Side-chain edits in a minibinder against an eL8/eL30/eS12/Gadd45 domain protein

The target is a ribosomal protein eL8/eL30/eS12/Gadd45 domain-containing protein from unclassified Bacillota, possibly a single domain of it: MNPASILGFAQAAGRLASGDGAVERALRQGRAVLVLIAVDAGAVTVRRFQHLCSAAGVPWIHWGRKAVLGSWLGQRPRAVLAVCDPHFARLLREAVGEGETS

The starting design is a 64-residue minibinder: MSEKERQLEELADILKGAVEQTSDKEEILKALERIKRRAERTFGLAGDPELDELFDEFFRKVES

The two are predicted to dock like this:
Amino acid sequence: MNPASILGFAQAAGRLASGDGAVERALRQGRAVLVLIAVDAGAVTVRRFQHLCSAAGVPWIHWGRKAVLGSWLGQRPRAVLAVCDPHFARLLREAVGEGETS
Amino acid sequence: MSEKERQLEELADILKGAVEQTSDKEEILKALERIKRRAERTFGLAGDPELDELFDEFFRKVES
């Protein structure tokens, strides 16, 4: 299953947080399992979410472009997404071929 | 196994997770409908009787 399909199913299942505010809330509430940060996200955003993920013990990956991620979800460009389900997180990691980013 | 059989097995796992993570029956039913519509587009299975029966099974479980 490709990343666009995995993210789309996660969104349909109510297991995807998209955008800075929603992802931060998902991290603080302990719902986030994997965070995806767009490769063209601004440096401040990247640092902030790397810190939030580290504090929450949640892995993150640096993948995809804001506009493309947004379009797959029927939304405006999105710099950050959180997958809130272990099954979808595993599928996404396998499809992207990346583990936790250092 | 066939590609369709694999796709249906993956969907069954997704549906089990969706039902297990929410106790609100109305929210589960809405999620099942959204997942079904997404699967129809993603796999090109709109109107497929095996896809319909898979989702009807889960709809029945939630409603019972």
């Amino acid at each position: 299953m490709n990343p666009a399909s995995i993210l789309g199913f996660a969104q349909a299942a109510g297991r995807l947080a998209s955008g800075d505010g929603a992802v931060e809330r998902a991290l603080r509430q302990g719902r986030a399992v994997l965070v995806l940060i767009a490769v063209d996200a601004g440096a401040v955003t990247v640092r902030r979410f790397q810190h939030l993920c580290s504090a929450a013990g949640v892995p993150w990956i640096h993948w995809g472009r804001k506009a493309v991620l947004g379009s797959w979800l029927g939304q405006r460009p999105r710099a950050v997404l959180a997958v809130c389900d272990p099954h979808f997180a595993r599928l996404l990691r396998e499809a992207v071929g990346e583990g936790e980013t250092s | 196994m066939s590609e369709k059989e694999r796709q249906l097995e993956e969907l069954a796992d997704i549906l089990k997770g969706a039902v297990e993570q929410t106790s609100d029956k109305e929210e589960i039913l809405k999620a099942l409908e959204r997942i079904k519509r997404r699967a129809e587009r993603t796999f090109g299975l709109a109107g497929d009787p095996e896809l319909d029966e898979l989702f009807d099974e889960f709809f029945r479980k939630v409603e019972s």

The site combines a largely nonpolar helical surface, target G8, F9, A12 and A13, with nearby target M1, R15, H87 and F88. Binder L11 and I14 on helix 1, and I35, R38, A39, T42 and F43 on helix 2, gather around target F9, while the connecting loop meets target R15. Below, residues belong to the binder unless marked as the target's. All structures and effects on binding are a model's predictions, presumably reasonable but not measured.

Variant 1, I14T+R34V, ranks far worse than the starting design. Originally, I14 lies against target F9 and F88, and R34 on helix 2 hydrogen-bonds to the backbone of target A12. The variant cannot be placed reliably. Threonine offers the aromatic rings less nonpolar surface and valine cannot make that bond, so either edit could be responsible.

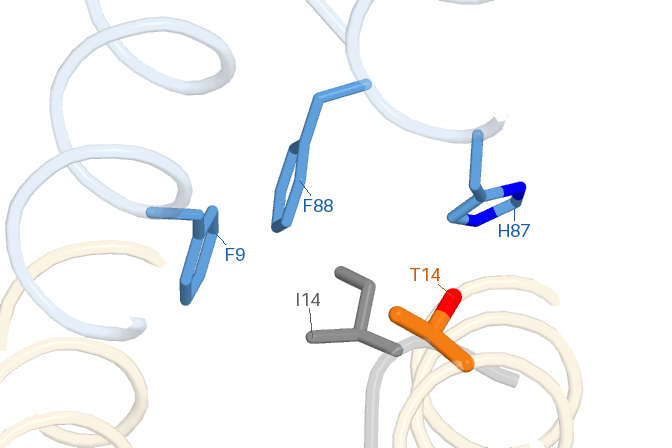
I14T, with the variant laid onto the earlier pose, showing the old side chain in gray, the new in orange, and target F9, H87 and F88 in blue. Here and below, any dashes link polar atoms that lie close in one sampled model; the discussion ignores those that don't recur across predictions.

With I14Y+T22V, variant 2 is a much poorer predicted binder, and its position on the target is uncertain. Tyrosine may be too large for the space I14 fills beside target F9 and F88. In the loop, valine lacks the hydroxyl that T22 can use for its hydrogen bond to target R15.

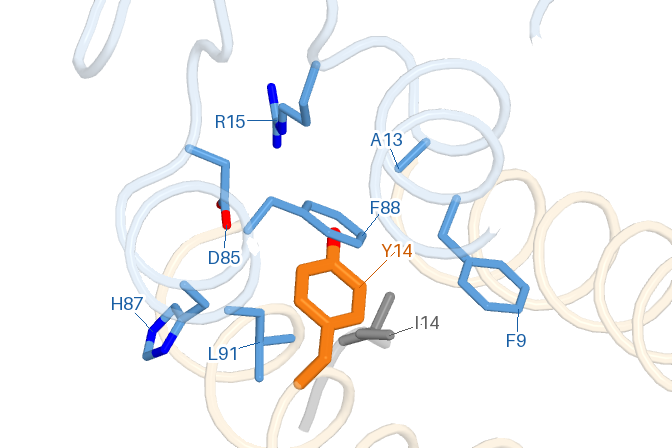
I14Y among target F9, H87, F88 and L91.

Computed binding goes down sharply in variant 3, A31E+R34K. On helix 2, A31 only grazes target A12 and A13, and glutamate would bring a charge to this nonpolar patch. Lysine may also fail to reproduce the bond from R34 to the target backbone. Without a dependable pose, both explanations are tentative.

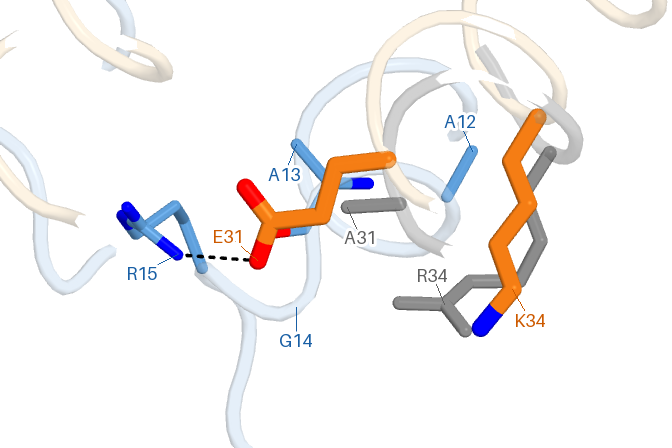
A31E+R34K beside target A12, A13, G14 and R15.

Variant 4, D13N+A31W, scores below the starting design. Both original residues are marginal contacts, D13 on helix 1 with target H87, and A31 with target A12 and A13. No clear binding mode emerges. The bulky tryptophan might crowd the target helix, although its effect is not isolated.

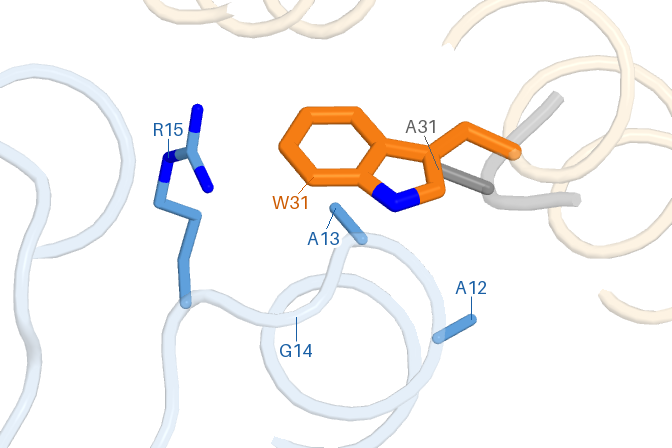
A31W near target A12, A13, G14 and R15.

Variant 5, D13R+R38Q, ranks better and becomes the running best. R13 rests against target H87, which the shorter aspartate hardly reached. Q38 keeps the contacts of R38 with target G8 and F9, so these do not require a positive charge. The gain may come from added reach at 13, a neutral residue at 38, or both.

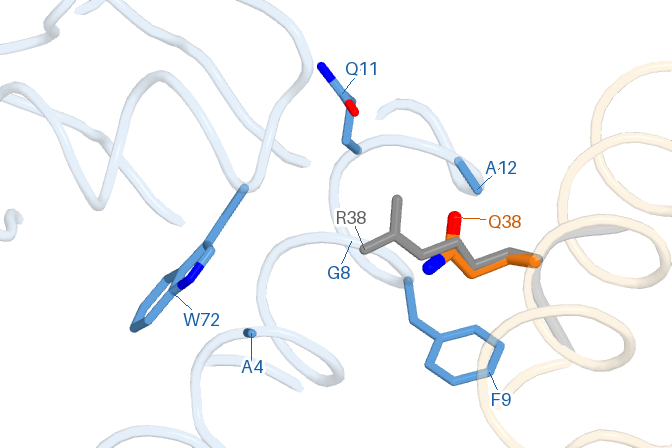
R38Q with target G8, F9, A12 and their neighbours.

The edits of variant 6, R34L+Q38M, are expected to hurt considerably. Leucine gives up the hydrogen bond to the backbone of target A12, and methionine replaces the amide lying over target G8 and F9. The complex is no longer modelled with confidence, suggesting that extra hydrophobicity alone is not enough here.

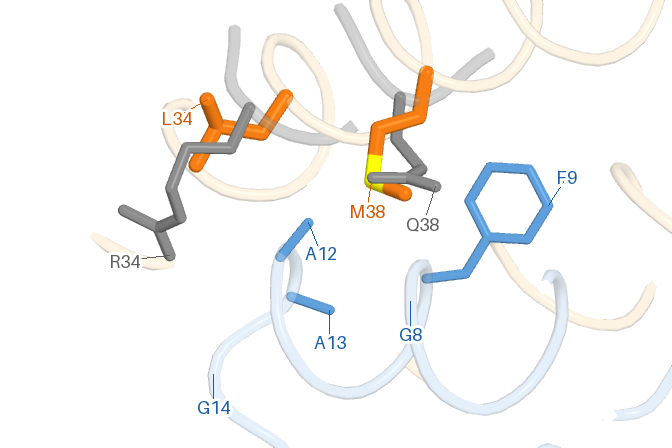
R34L+Q38M facing target G8, F9, A12 and A13.

Variant 7 carries A31R alone and is a poorer predicted binder than the running best. Where alanine brushes target A12, arginine makes a fuller contact with target A13. That added contact does not explain the decline.

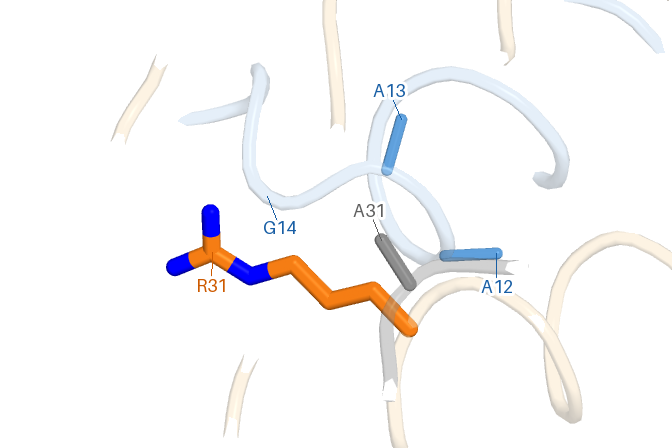
A31R next to target A12, A13 and G14.

In variant 8, L11V+I14M, computed binding goes down. L11 and I14 both cover target F9, with I14 also meeting target F88, whereas the variant has no trustworthy placement. Both replacements remain nonpolar, which suggests that shape matters: valine is shorter than leucine, and methionine is more flexible than isoleucine.

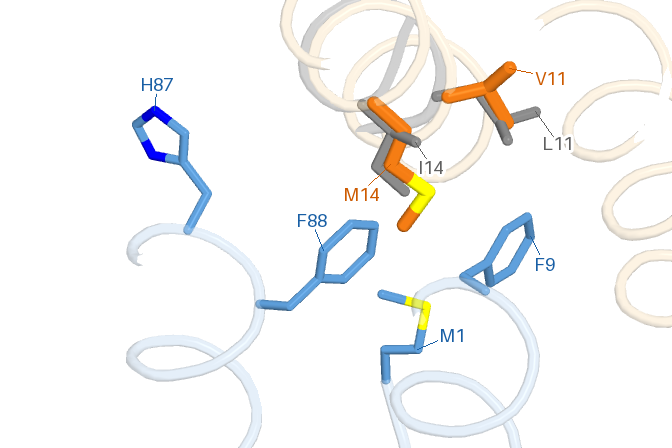
L11V+I14M with target M1, F9, H87 and F88.

Variant 9, G17I, scores far above the running best and replaces it. Glycine at this helix 1 position has no lasting contact. Isoleucine nestles against target R15, D85, H87 and F88 and makes a backbone hydrogen bond to target R15. Elsewhere, A18 gains contact with target A13, and Q21 loses a hydrogen bond to target R15. The branched side chain probably fills vacant space, and replacing glycine may also steady the helix.

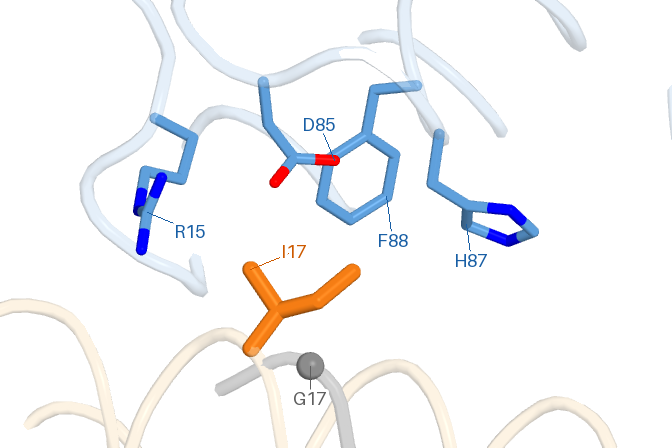
G17I among target R15, D85, H87 and F88.

Variant 10, Q21H+A31R, is a better predicted binder and is carried forward. Q21 had touched target G14 and R15 and bonded to the backbone of the former, whereas H21 has no persistent contact. R31 reaches target A13, though near the like charge of target R15. In the loop, E20 gains a backbone hydrogen bond to target R15 while approaching the similarly acidic target D85, and R34 loses its bond to target A12. Since A31R alone ranked worse earlier, the gain may reflect Q21H or the new setting provided by I17.

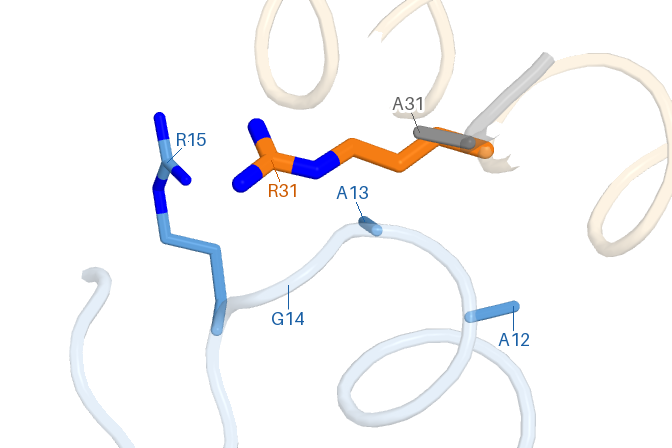
A31R alongside target A12, A13, G14 and R15.

Computed binding is essentially unchanged in variant 11, R34A, and the edit is not kept. Alanine touches target A12 just as arginine does. With the hydrogen bond already absent from the running best, the long charged side chain appears to add little.

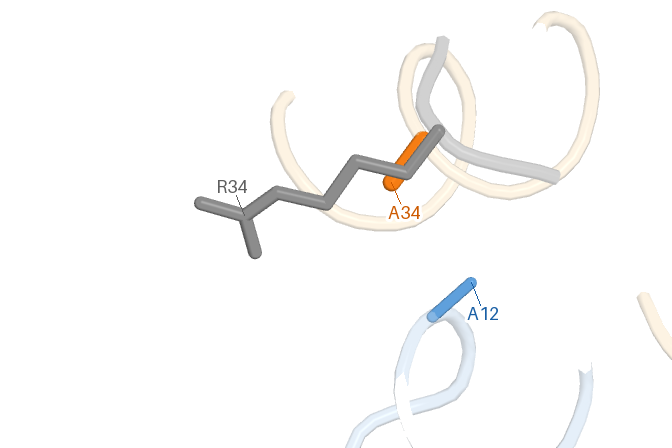
R34A beside target A12.

Variant 12, E10D+E20D, ranks worse. On helix 1, D10 still meets target M1 but lacks the hydrogen bond from E10 to target H87. R13 bonds to that histidine instead and lies near the like charge of target R90. D20 retains the backbone bond to target R15, so the shorter reach at position 10 is a plausible, though not isolated, cause.

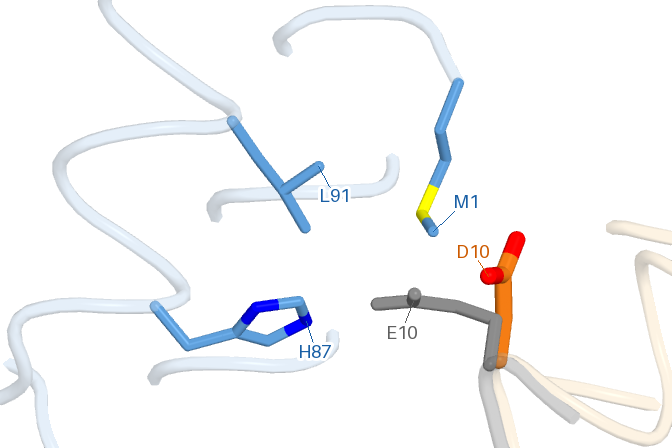
E10D with target M1, H87 and L91.

S23P+I35V, variant 13, scores about level with the running best, which stays in place. Loop position 23 has no stable contact as either serine or proline. V35 preserves the contacts of I35 with target F9, A12 and A13, and R31 adds one with target G14. A slightly smaller branched residue thus seems acceptable at 35.

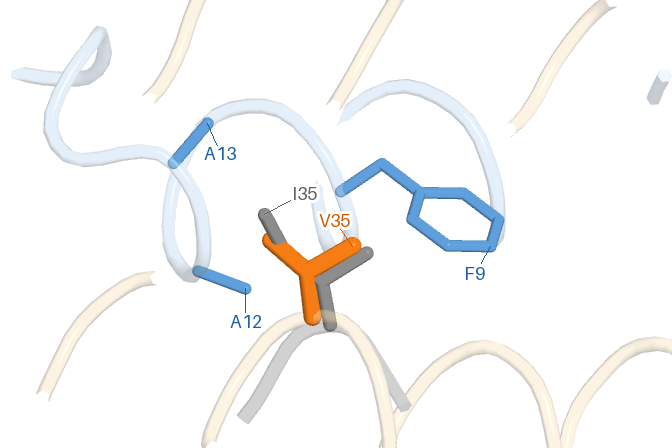
I35V against target F9, A12 and A13.

For variant 14, R31L+Q38Y, computed binding falls steeply. R31 had contacted target A13, and Q38 target G8 and F9, but the new side chains cannot be located reliably on the target. A tyrosine ring may be too bulky so close to the target helix, although the loss of R31 could also contribute.

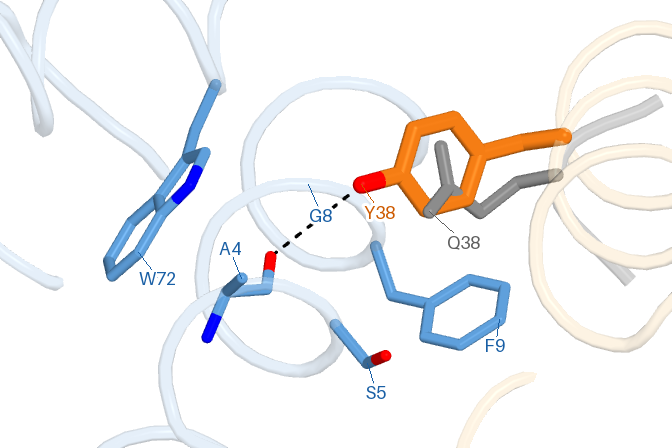
Q38Y near target S5, G8, F9 and W72.

Variant 15, E10Y+R34M, ranks far worse. Y10 touches target M1, F9, H87 and L91, but the hydrogen bond to target H87 is gone. M34 still meets target A12. Because position 34 tolerates alanine, suspicion falls on tyrosine, whose broader contact may not make up for the lost polar interaction.

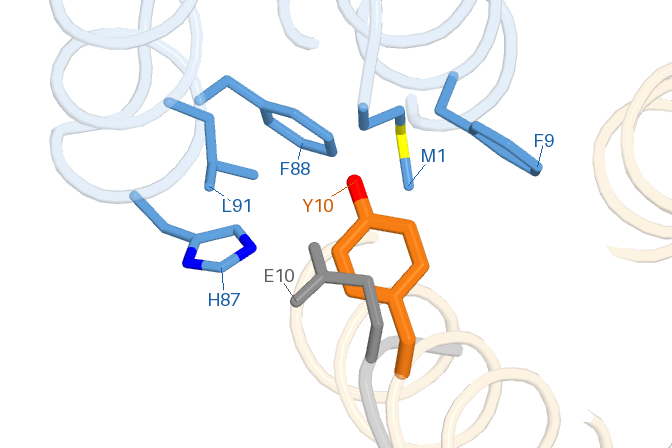
E10Y among target M1, F9, H87, F88 and L91.

R34K, variant 16, is expected neither to help nor to hurt, and is not adopted. Lysine keeps both the charge and the contact with target A12. This agrees with the tolerance seen for alanine, but does not settle the cause in variant 3, whose parent still had the R34 hydrogen bond.

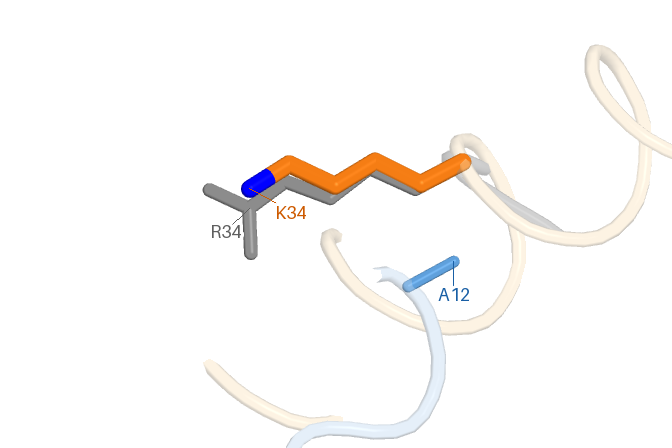
R34K next to target A12.

Variant 17, Q38T+A39I, scores far below the running best. Q38 lies over target G8 and F9, with A39 also against that ring, and the variant finds no convincing pose. Both new residues branch close to the backbone, which may crowd the target and suits a helix less well than glutamine and alanine do.

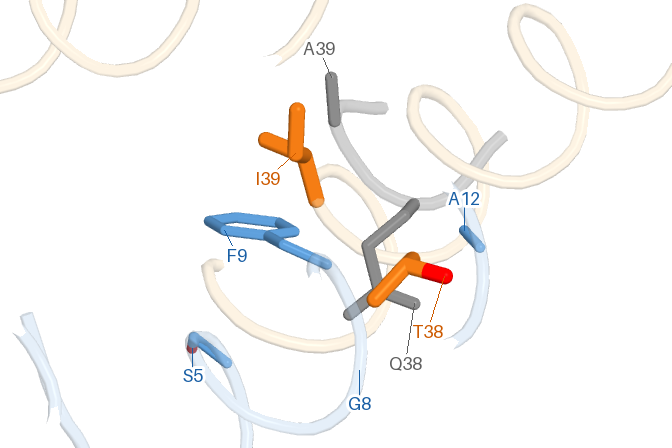
Q38T+A39I facing target S5, G8, F9 and A12.

The best design overall is variant 10, which carries D13R+G17I+Q21H+A31R+R38Q. It is a far better predicted binder than the start, with a confidently modelled interface.

Its sequence is: MSEKERQLEELARILKIAVEHTSDKEEILKRLERIKRQAERTFGLAGDPELDELFDEFFRKVES

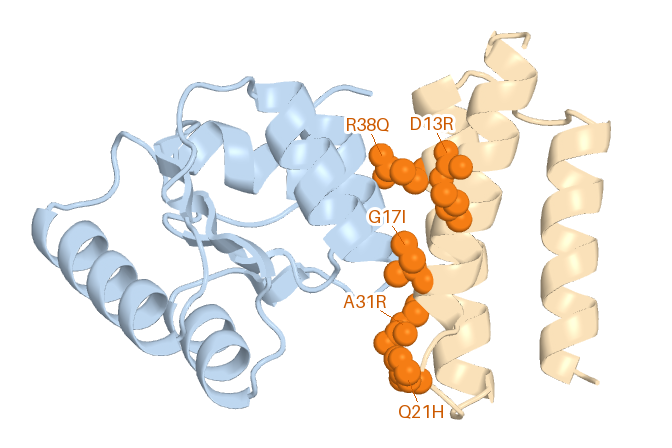
The final complex, with the target in pale blue, the binder in pale orange and side chains that differ from the start as orange spheres.

The predictions favor a closely fitted, mostly nonpolar surface around target F9, A12, A13 and F88. It is supplied by L11 and I14, a branched aliphatic residue at 35, small residues at 18 and 39, and T42 and F43. The clearest single gain comes from isoleucine at 17, which extends this surface toward target R15, D85 and H87. At the edges, they favor glutamate at 10, long enough to bond with target H87, and backbone hydrogen bonds from positions 17 and 20 to target R15. R13 with Q38, and H21 with R31, are supported only as pairs, while position 34 accepts arginine, lysine or alanine in the final setting.

The predictions argue against reshaping I14, shortening E10 or making it aromatic, and placing bulky hydrophobic or β-branched residues at 38 and 39. These cautions all rest on paired edits, but together they suggest that this target rewards filling empty space more than enlarging side chains that already fit.